A glutamate sits on a strand of ubiquitin from Paenibacillus, offering a binder both a backbone to pair with and a negative charge to answer. Beside it, leucines from the strand and a neighboring helix form a greasy patch. This protein is our target, and the binder is a 126-residue nanobody.

Target sequence: MPTALTTFQFKGNGAKVIDLELSLSLTAGQCLELLKQASWLPDDWEFKCEVSSTGEAWAELGLEVLLADVIQGDGSIIRILPY

Starting nanobody: EVQLVESGGGVVQPGGSLRLSCAASGFTYSSGSMYWYRQAAGIERELIASINSDGSTNYVDSVKGRFTISRDNSENTMYLQMNSLRAEDTGLYYCARAEPIKTKSGWVEGAFIRYWGQGTLVTVSS

Every structure and outcome here is a computed prediction, with nothing measured in a lab. Numbering runs sequentially along each chain, not by an antibody scheme.

The nanobody starts out relying on its CDR3 loop. Its F112 and R114 make backbone hydrogen bonds with that target glutamate, E21, and nearby D19, while I101, T103 and V108 lean on the target's helix and K104 pairs with target D43. Each trial mutates the baseline, meaning the best nanobody so far.

## Trial 1: R114→H

R114→H is a predicted improvement for binding and enters the baseline. Histidine keeps arginine's contact with target L5 and backbone bond to D19, but trades the salt bridge to E21 for a hydrogen bond. Binder I101 also gains contact with target L20, so the shorter side chain may help the loop settle.

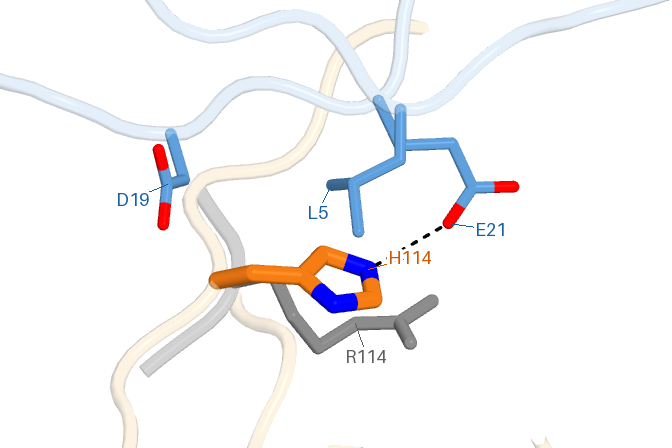
R114→H beside target L5, D19 and E21, with the old side chain gray, the new one orange and target residues blue. Each close-up shows one of several predicted models, with close polar atoms joined by dashes; a bond that most other predictions lack is treated as absent in the text.

## Trial 2: F112→E

Next to the baseline, the F112→E variant is predicted to bind far worse. Phenylalanine lies against target E21 and bonds to its backbone, whereas the variant has no reliable placement. Repulsion between the two glutamates is a plausible cause.

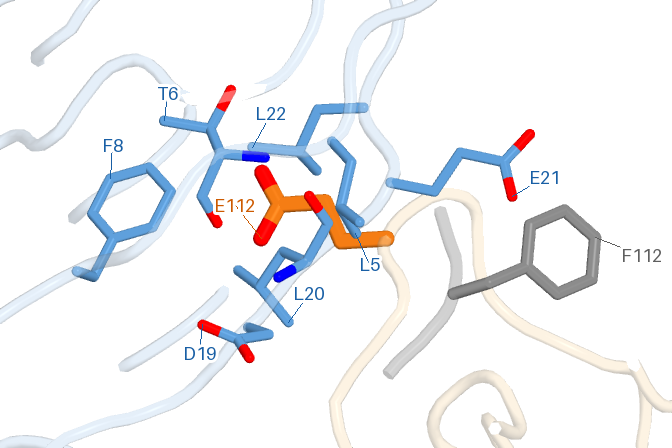
F112→E overlaid on the baseline pose, near target residues including D19, L20 and E21.

## Trial 3: G110→Y

G110→Y makes the nanobody a better predicted binder and is kept. Glycine only grazes the target. Tyrosine forms a backbone hydrogen bond with target S23 and rests against L26 and L34, probably covering hydrophobic surface that glycine cannot reach.

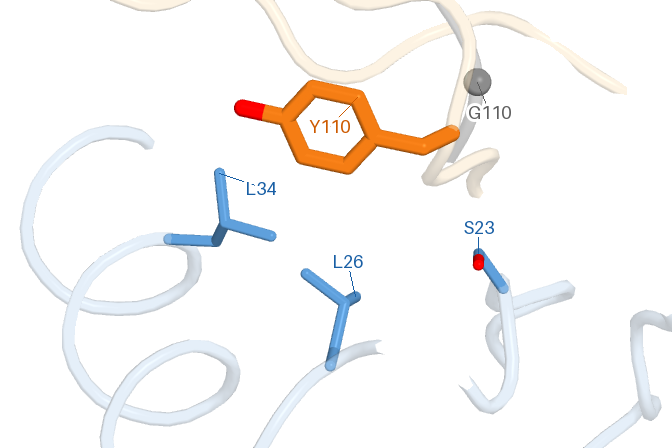
G110→Y with target S23, L26 and L34.

## Trial 4: I101→F, K102→P, Y110→G, H114→F

With I101→F, K102→P, Y110→G and H114→F, the nanobody is expected to associate far less readily than the baseline. F101 gains packing against target L20, L34, L35 and A38, and position 102 stays peripheral. However, G110 surrenders tyrosine's contacts and F114 loses the hydrogen bond to target E21. Those losses may outweigh the gain, though no mutation is isolated.

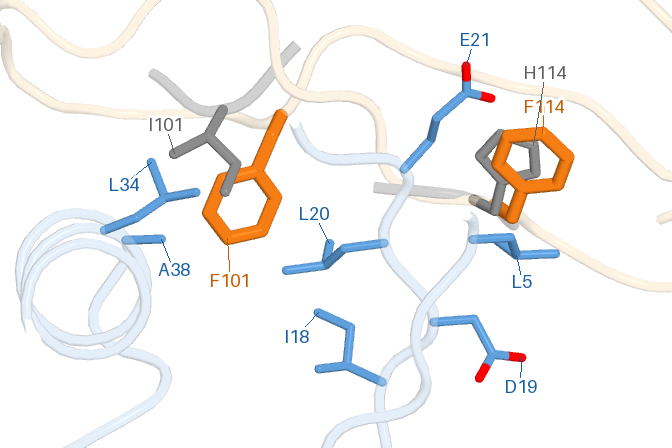
I101→F and H114→F among target residues including L5, L20, E21 and L34.

## Trial 5: H114→K

H114→K is a large setback for predicted binding. Histidine engages target L5, D19 and E21, but lysine leaves no convincing bound arrangement. Since arginine did fit here in the starting design, positive charge alone seems insufficient.

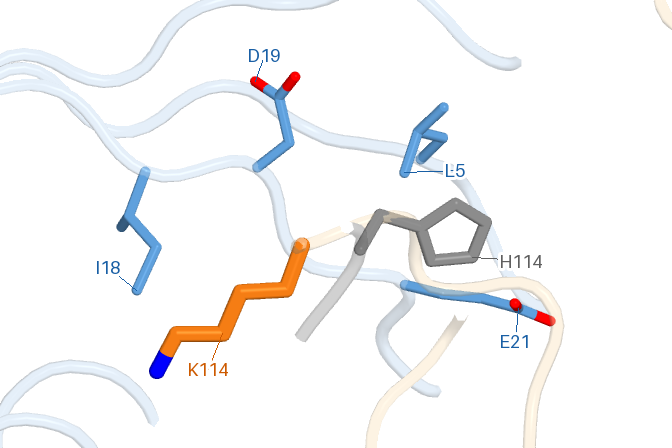
H114→K overlaid on the baseline pose, with target L5, I18, D19 and E21.

## Trial 6: T103→F, Y110→M, F112→Y

The variant carrying T103→F, Y110→M and F112→Y is computed to bind far worse. The original residues touch target Q37, the L26 and L34 pair, and E21, respectively. The new complex is too uncertain to show which change does the damage.

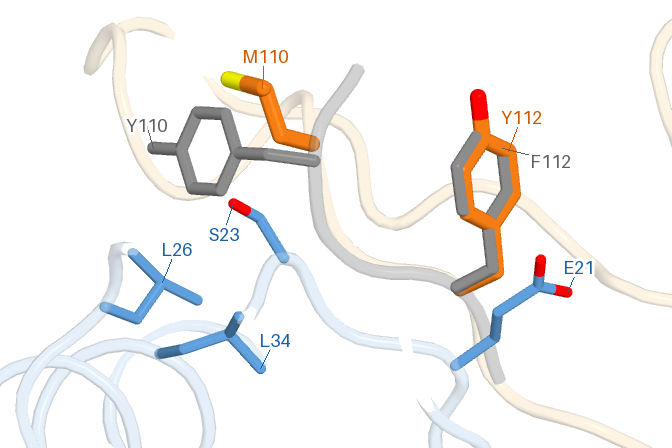
Y110→M and F112→Y with target E21, S23, L26 and L34.

## Trial 7: I113→V

I113→V yields a roughly equivalent predicted binder, so the baseline stands. Valine is one carbon smaller yet still meets target I18 and L20, suggesting that the extra carbon adds little.

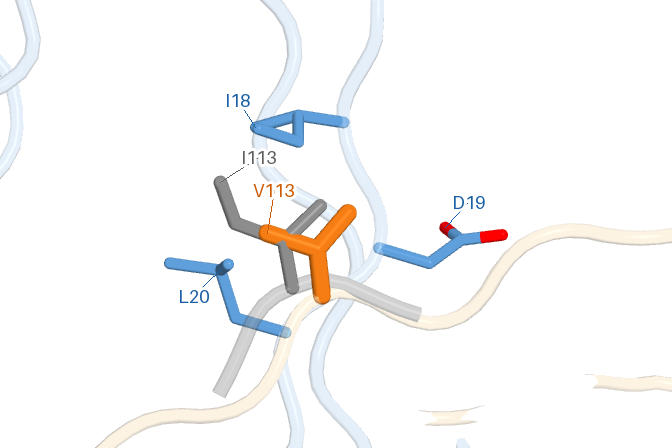
I113→V with target I18, D19 and L20.

## Trial 8: I101→N, A111→I, F112→N

Together, I101→N, A111→I and F112→N make predicted association far less favorable. In the baseline, I101 and A111 skim the target's leucines and F112 bonds to the backbone of target E21. The variant cannot be placed reliably, perhaps because polar asparagines suit this greasy neighborhood poorly.

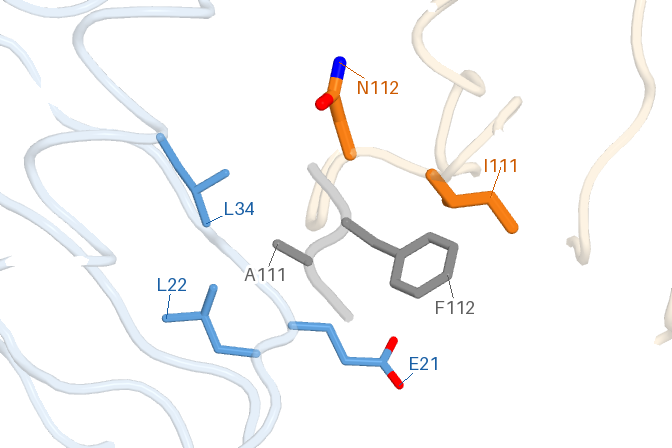
A111→I and F112→N overlaid on the baseline pose, with target E21, L22 and L34.

## Trial 9: I101→V, Y110→F, H114→Q

Introducing I101→V, Y110→F and H114→Q is a major predicted setback, leaving no dependable pose. The mutations trim a lightly engaged side chain, remove the hydroxyl from the ring against target L26 and L34, and replace the histidine bonded to target E21. The contacts do not single out a cause.

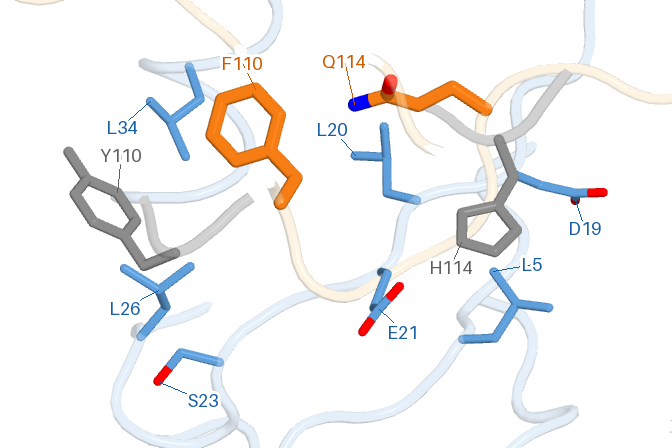
Y110→F and H114→Q overlaid on the baseline pose, near target residues including L5, E21, L26 and L34.

## Trial 10: A98→R, Y110→G, A111→V, I113→R

The variant with A98→R, Y110→G, A111→V and I113→R is predicted to bind better, and all four carry forward. R98 forms a salt bridge with target E21 where alanine had no lasting contact. V111 turns a glancing touch into packing on target L22 and L34, while R113 retains isoleucine's partners, I18 and L20. The gains apparently offset losing tyrosine's contacts and binder W116's contact with target L5.

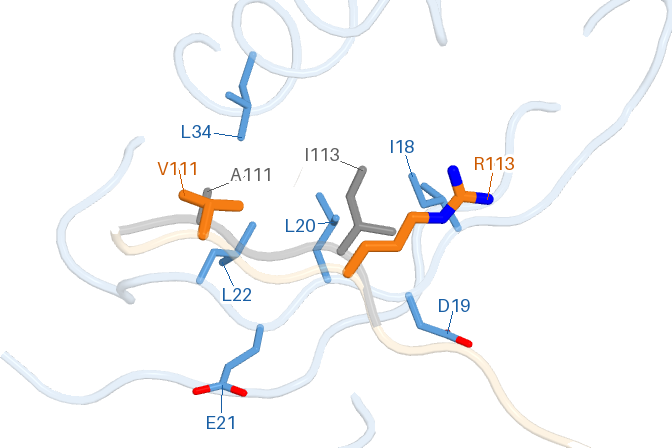
I113→R and A111→V with target I18 through L22 and L34.

## Trial 11: Y29→E, G32→Y, I101→F

Y29→E, G32→Y and I101→F produce a better predicted binder, which becomes the baseline. Where isoleucine rested on target A38, F101 spans L20, L34 and A38. Binder V108 takes over from V111 against target L34. The ring is the likeliest contributor, as neither CDR1 position, 29 or 32, holds a contact before or after, but their effects are not separated.

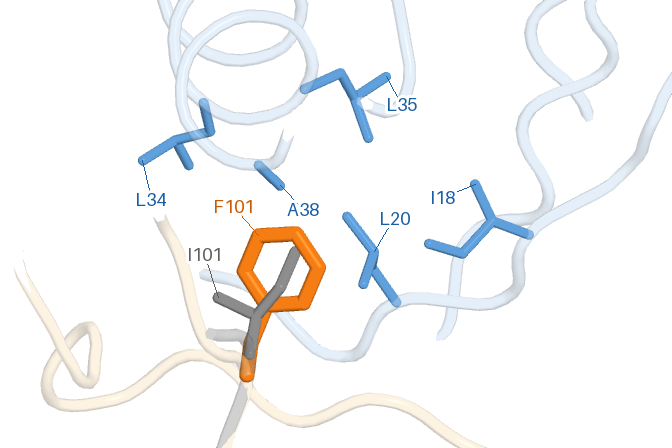
I101→F with target I18, L20, L34, L35 and A38.

## Trial 12: V108→P

The V108→P variant is expected to associate less readily than the baseline. Both residues sit against target L34, so the contacts do not explain the drop. Proline may restrict the loop's backbone unfavorably.

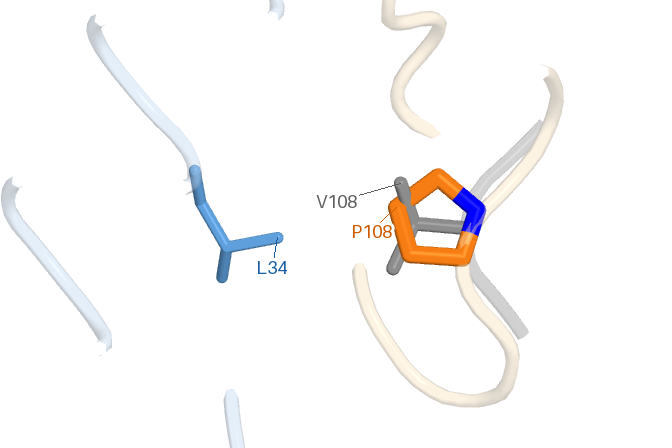
V108→P beside target L34.

## Trial 13: F112→Y

F112→Y is about neutral for predicted binding and is not adopted. Tyrosine preserves both the packing and the backbone bond with target E21, and its hydroxyl finds no new partner.

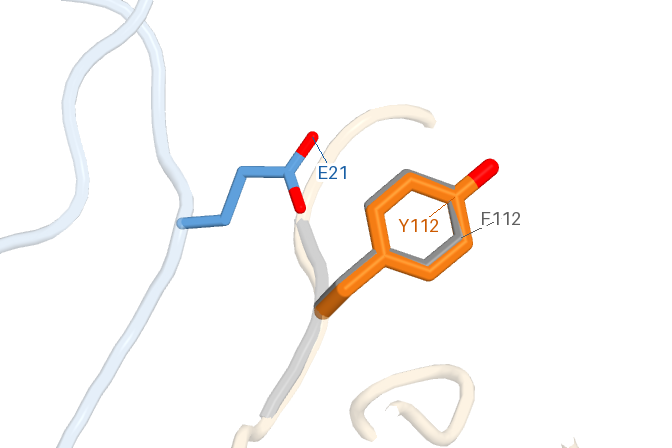
F112→Y beside target E21.

## Trial 14: S56→T, N58→D, F112→Y

With S56→T, N58→D and F112→Y, the nanobody is predicted to bind about equally well, leaving the baseline unchanged. The two CDR2 positions make no stable target contact in either form, and Y112 again reproduces phenylalanine's contacts with target E21.

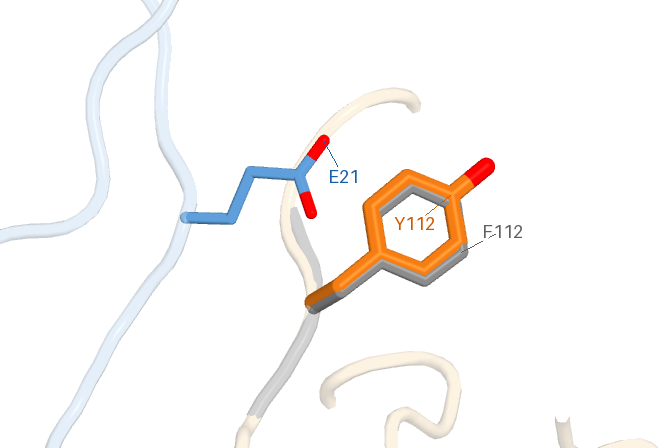
The F112→Y mutation of this variant, with target E21.

## Trial 15: F112→V

F112→V makes the nanobody a poorer predicted binder. The backbone bond to target E21 survives, but the packing against it disappears, as does its salt bridge with binder R98. A ring at 112 may help hold the glutamate where arginine can reach it.

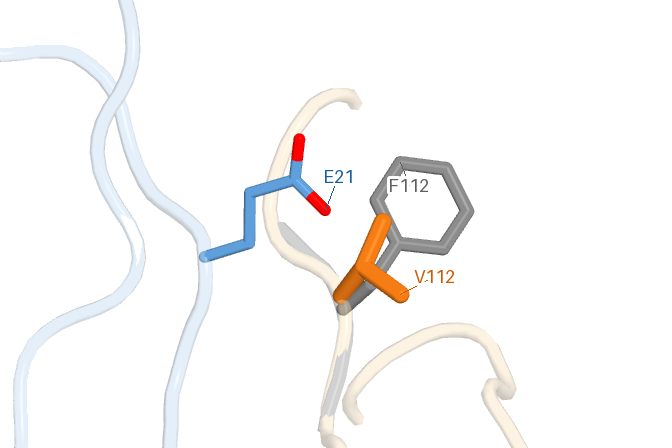
F112→V beside target E21.

## Trial 16: R113→I

Reverting with R113→I makes modelled association far less favorable. Both side chains lie against target I18 and L20, so the contacts leave this unexplained. Longer-range attraction between arginine and the acidic target strand is one possibility.

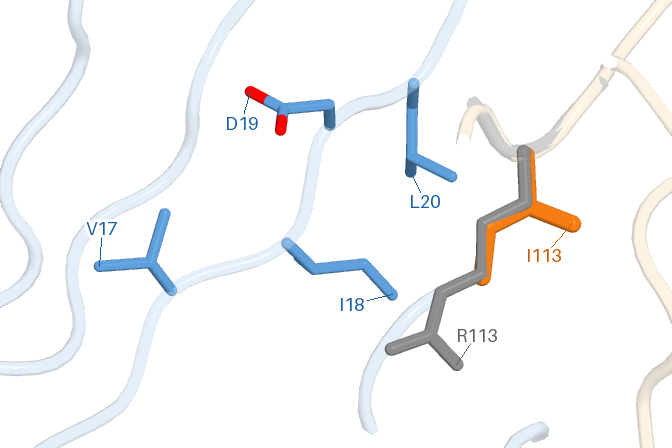
R113→I with target V17, I18, D19 and L20.

## Trial 17: K102→P, T103→I, K104→R

Combining K102→P, T103→I and K104→R is a setback for predicted binding. P102 still only brushes target A38, and I103 keeps threonine's contacts with Q37 and A38. R104 retains the backbone bond to target Q37 and the D43 salt bridge, adding packing on Q37 and a hydrogen bond to the K36 backbone. The added contacts cannot explain the decline, which might reflect loop strain.

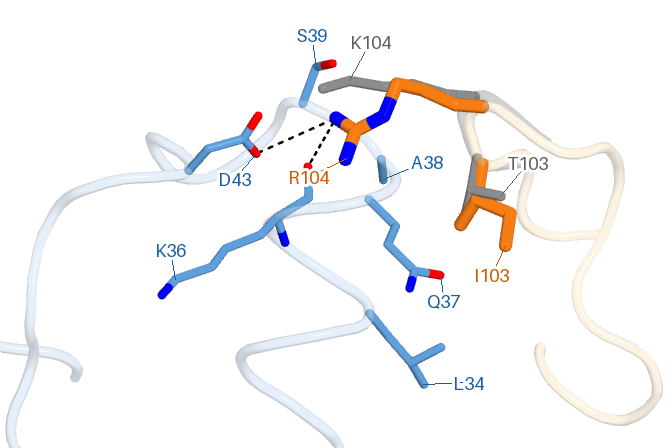
K104→R and T103→I near target residues including K36, Q37, A38 and D43.

## Trial 18: T103→Y, G110→K, V111→H

The T103→Y, G110→K and V111→H variant is computed to bind far worse, with no trustworthy pose. All three add bulk, which may crowd the places where T103 meets target Q37 and A38, G110 skims the strand and V111 meets target L22.

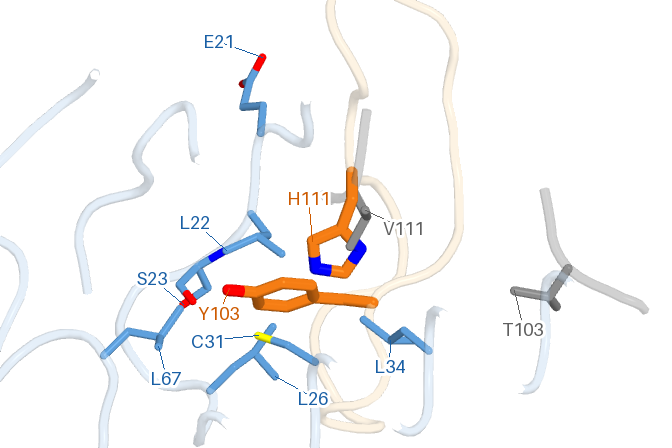
T103→Y and V111→H overlaid on the baseline pose, near target residues including E21, L22 and L34.

## Trial 19: F101→L, R113→M, H114→R

F101→L, R113→M and H114→R give a far poorer predicted binder whose position on the target is unresolved. They remove the ring spanning target L20, L34 and A38, the charge beside I18 and L20, and the histidine bonded to E21. Any of these could contribute.

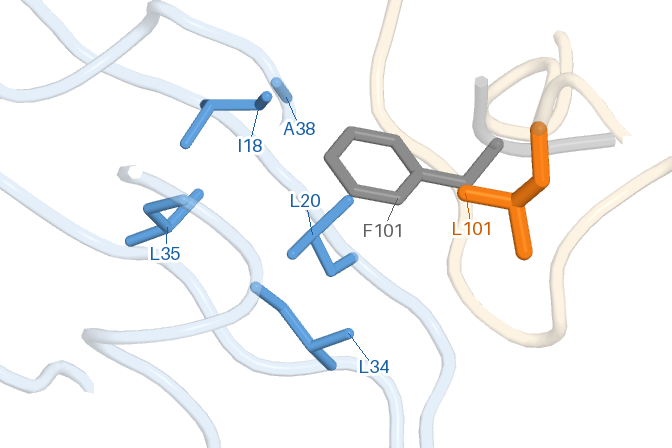
F101→L overlaid on the baseline pose, with target I18, L20, L34, L35 and A38.

## The resulting design

The best design comes from trial 11 and is predicted to bind far better than the start, with a confidently modelled interface. It carries Y29→E, G32→Y, A98→R, I101→F, A111→V, I113→R and R114→H.

Final nanobody: EVQLVESGGGVVQPGGSLRLSCAASGFTESSYSMYWYRQAAGIERELIASINSDGSTNYVDSVKGRFTISRDNSENTMYLQMNSLRAEDTGLYYCARREPFKTKSGWVEGVFRHYWGQGTLVTVSS

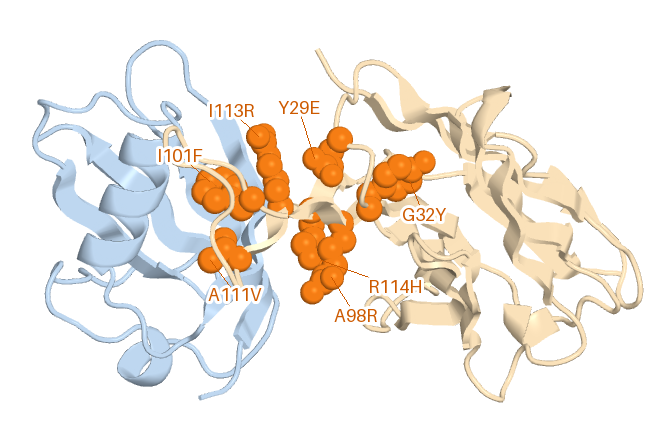
The final complex, with the target pale blue, the binder pale orange and side chains that differ from the start as orange spheres.

## What this target wants

The predictions favor a CDR3 that pairs its backbone with target D19 and E21 and surrounds the glutamate with arginine at 98, phenylalanine or tyrosine at 112, and histidine at 114. In the final setting, they strongly prefer arginine to isoleucine at 113.

On the target's leucine patch, they favor hydrophobic cover from binder F101, V108 and V111. Tyrosine at 110 helps in an earlier setting, but the best design manages with glycine. Binder T103 and K104 hold the end of the target's helix, with the lysine reaching target D43.

The predictions argue against glutamate or valine at 112, lysine at 114 and proline at 108. Most combined CDR3 mutations also fare poorly, even one that adds hydrogen bonding, so extra contacts alone are no reason to expect tighter binding.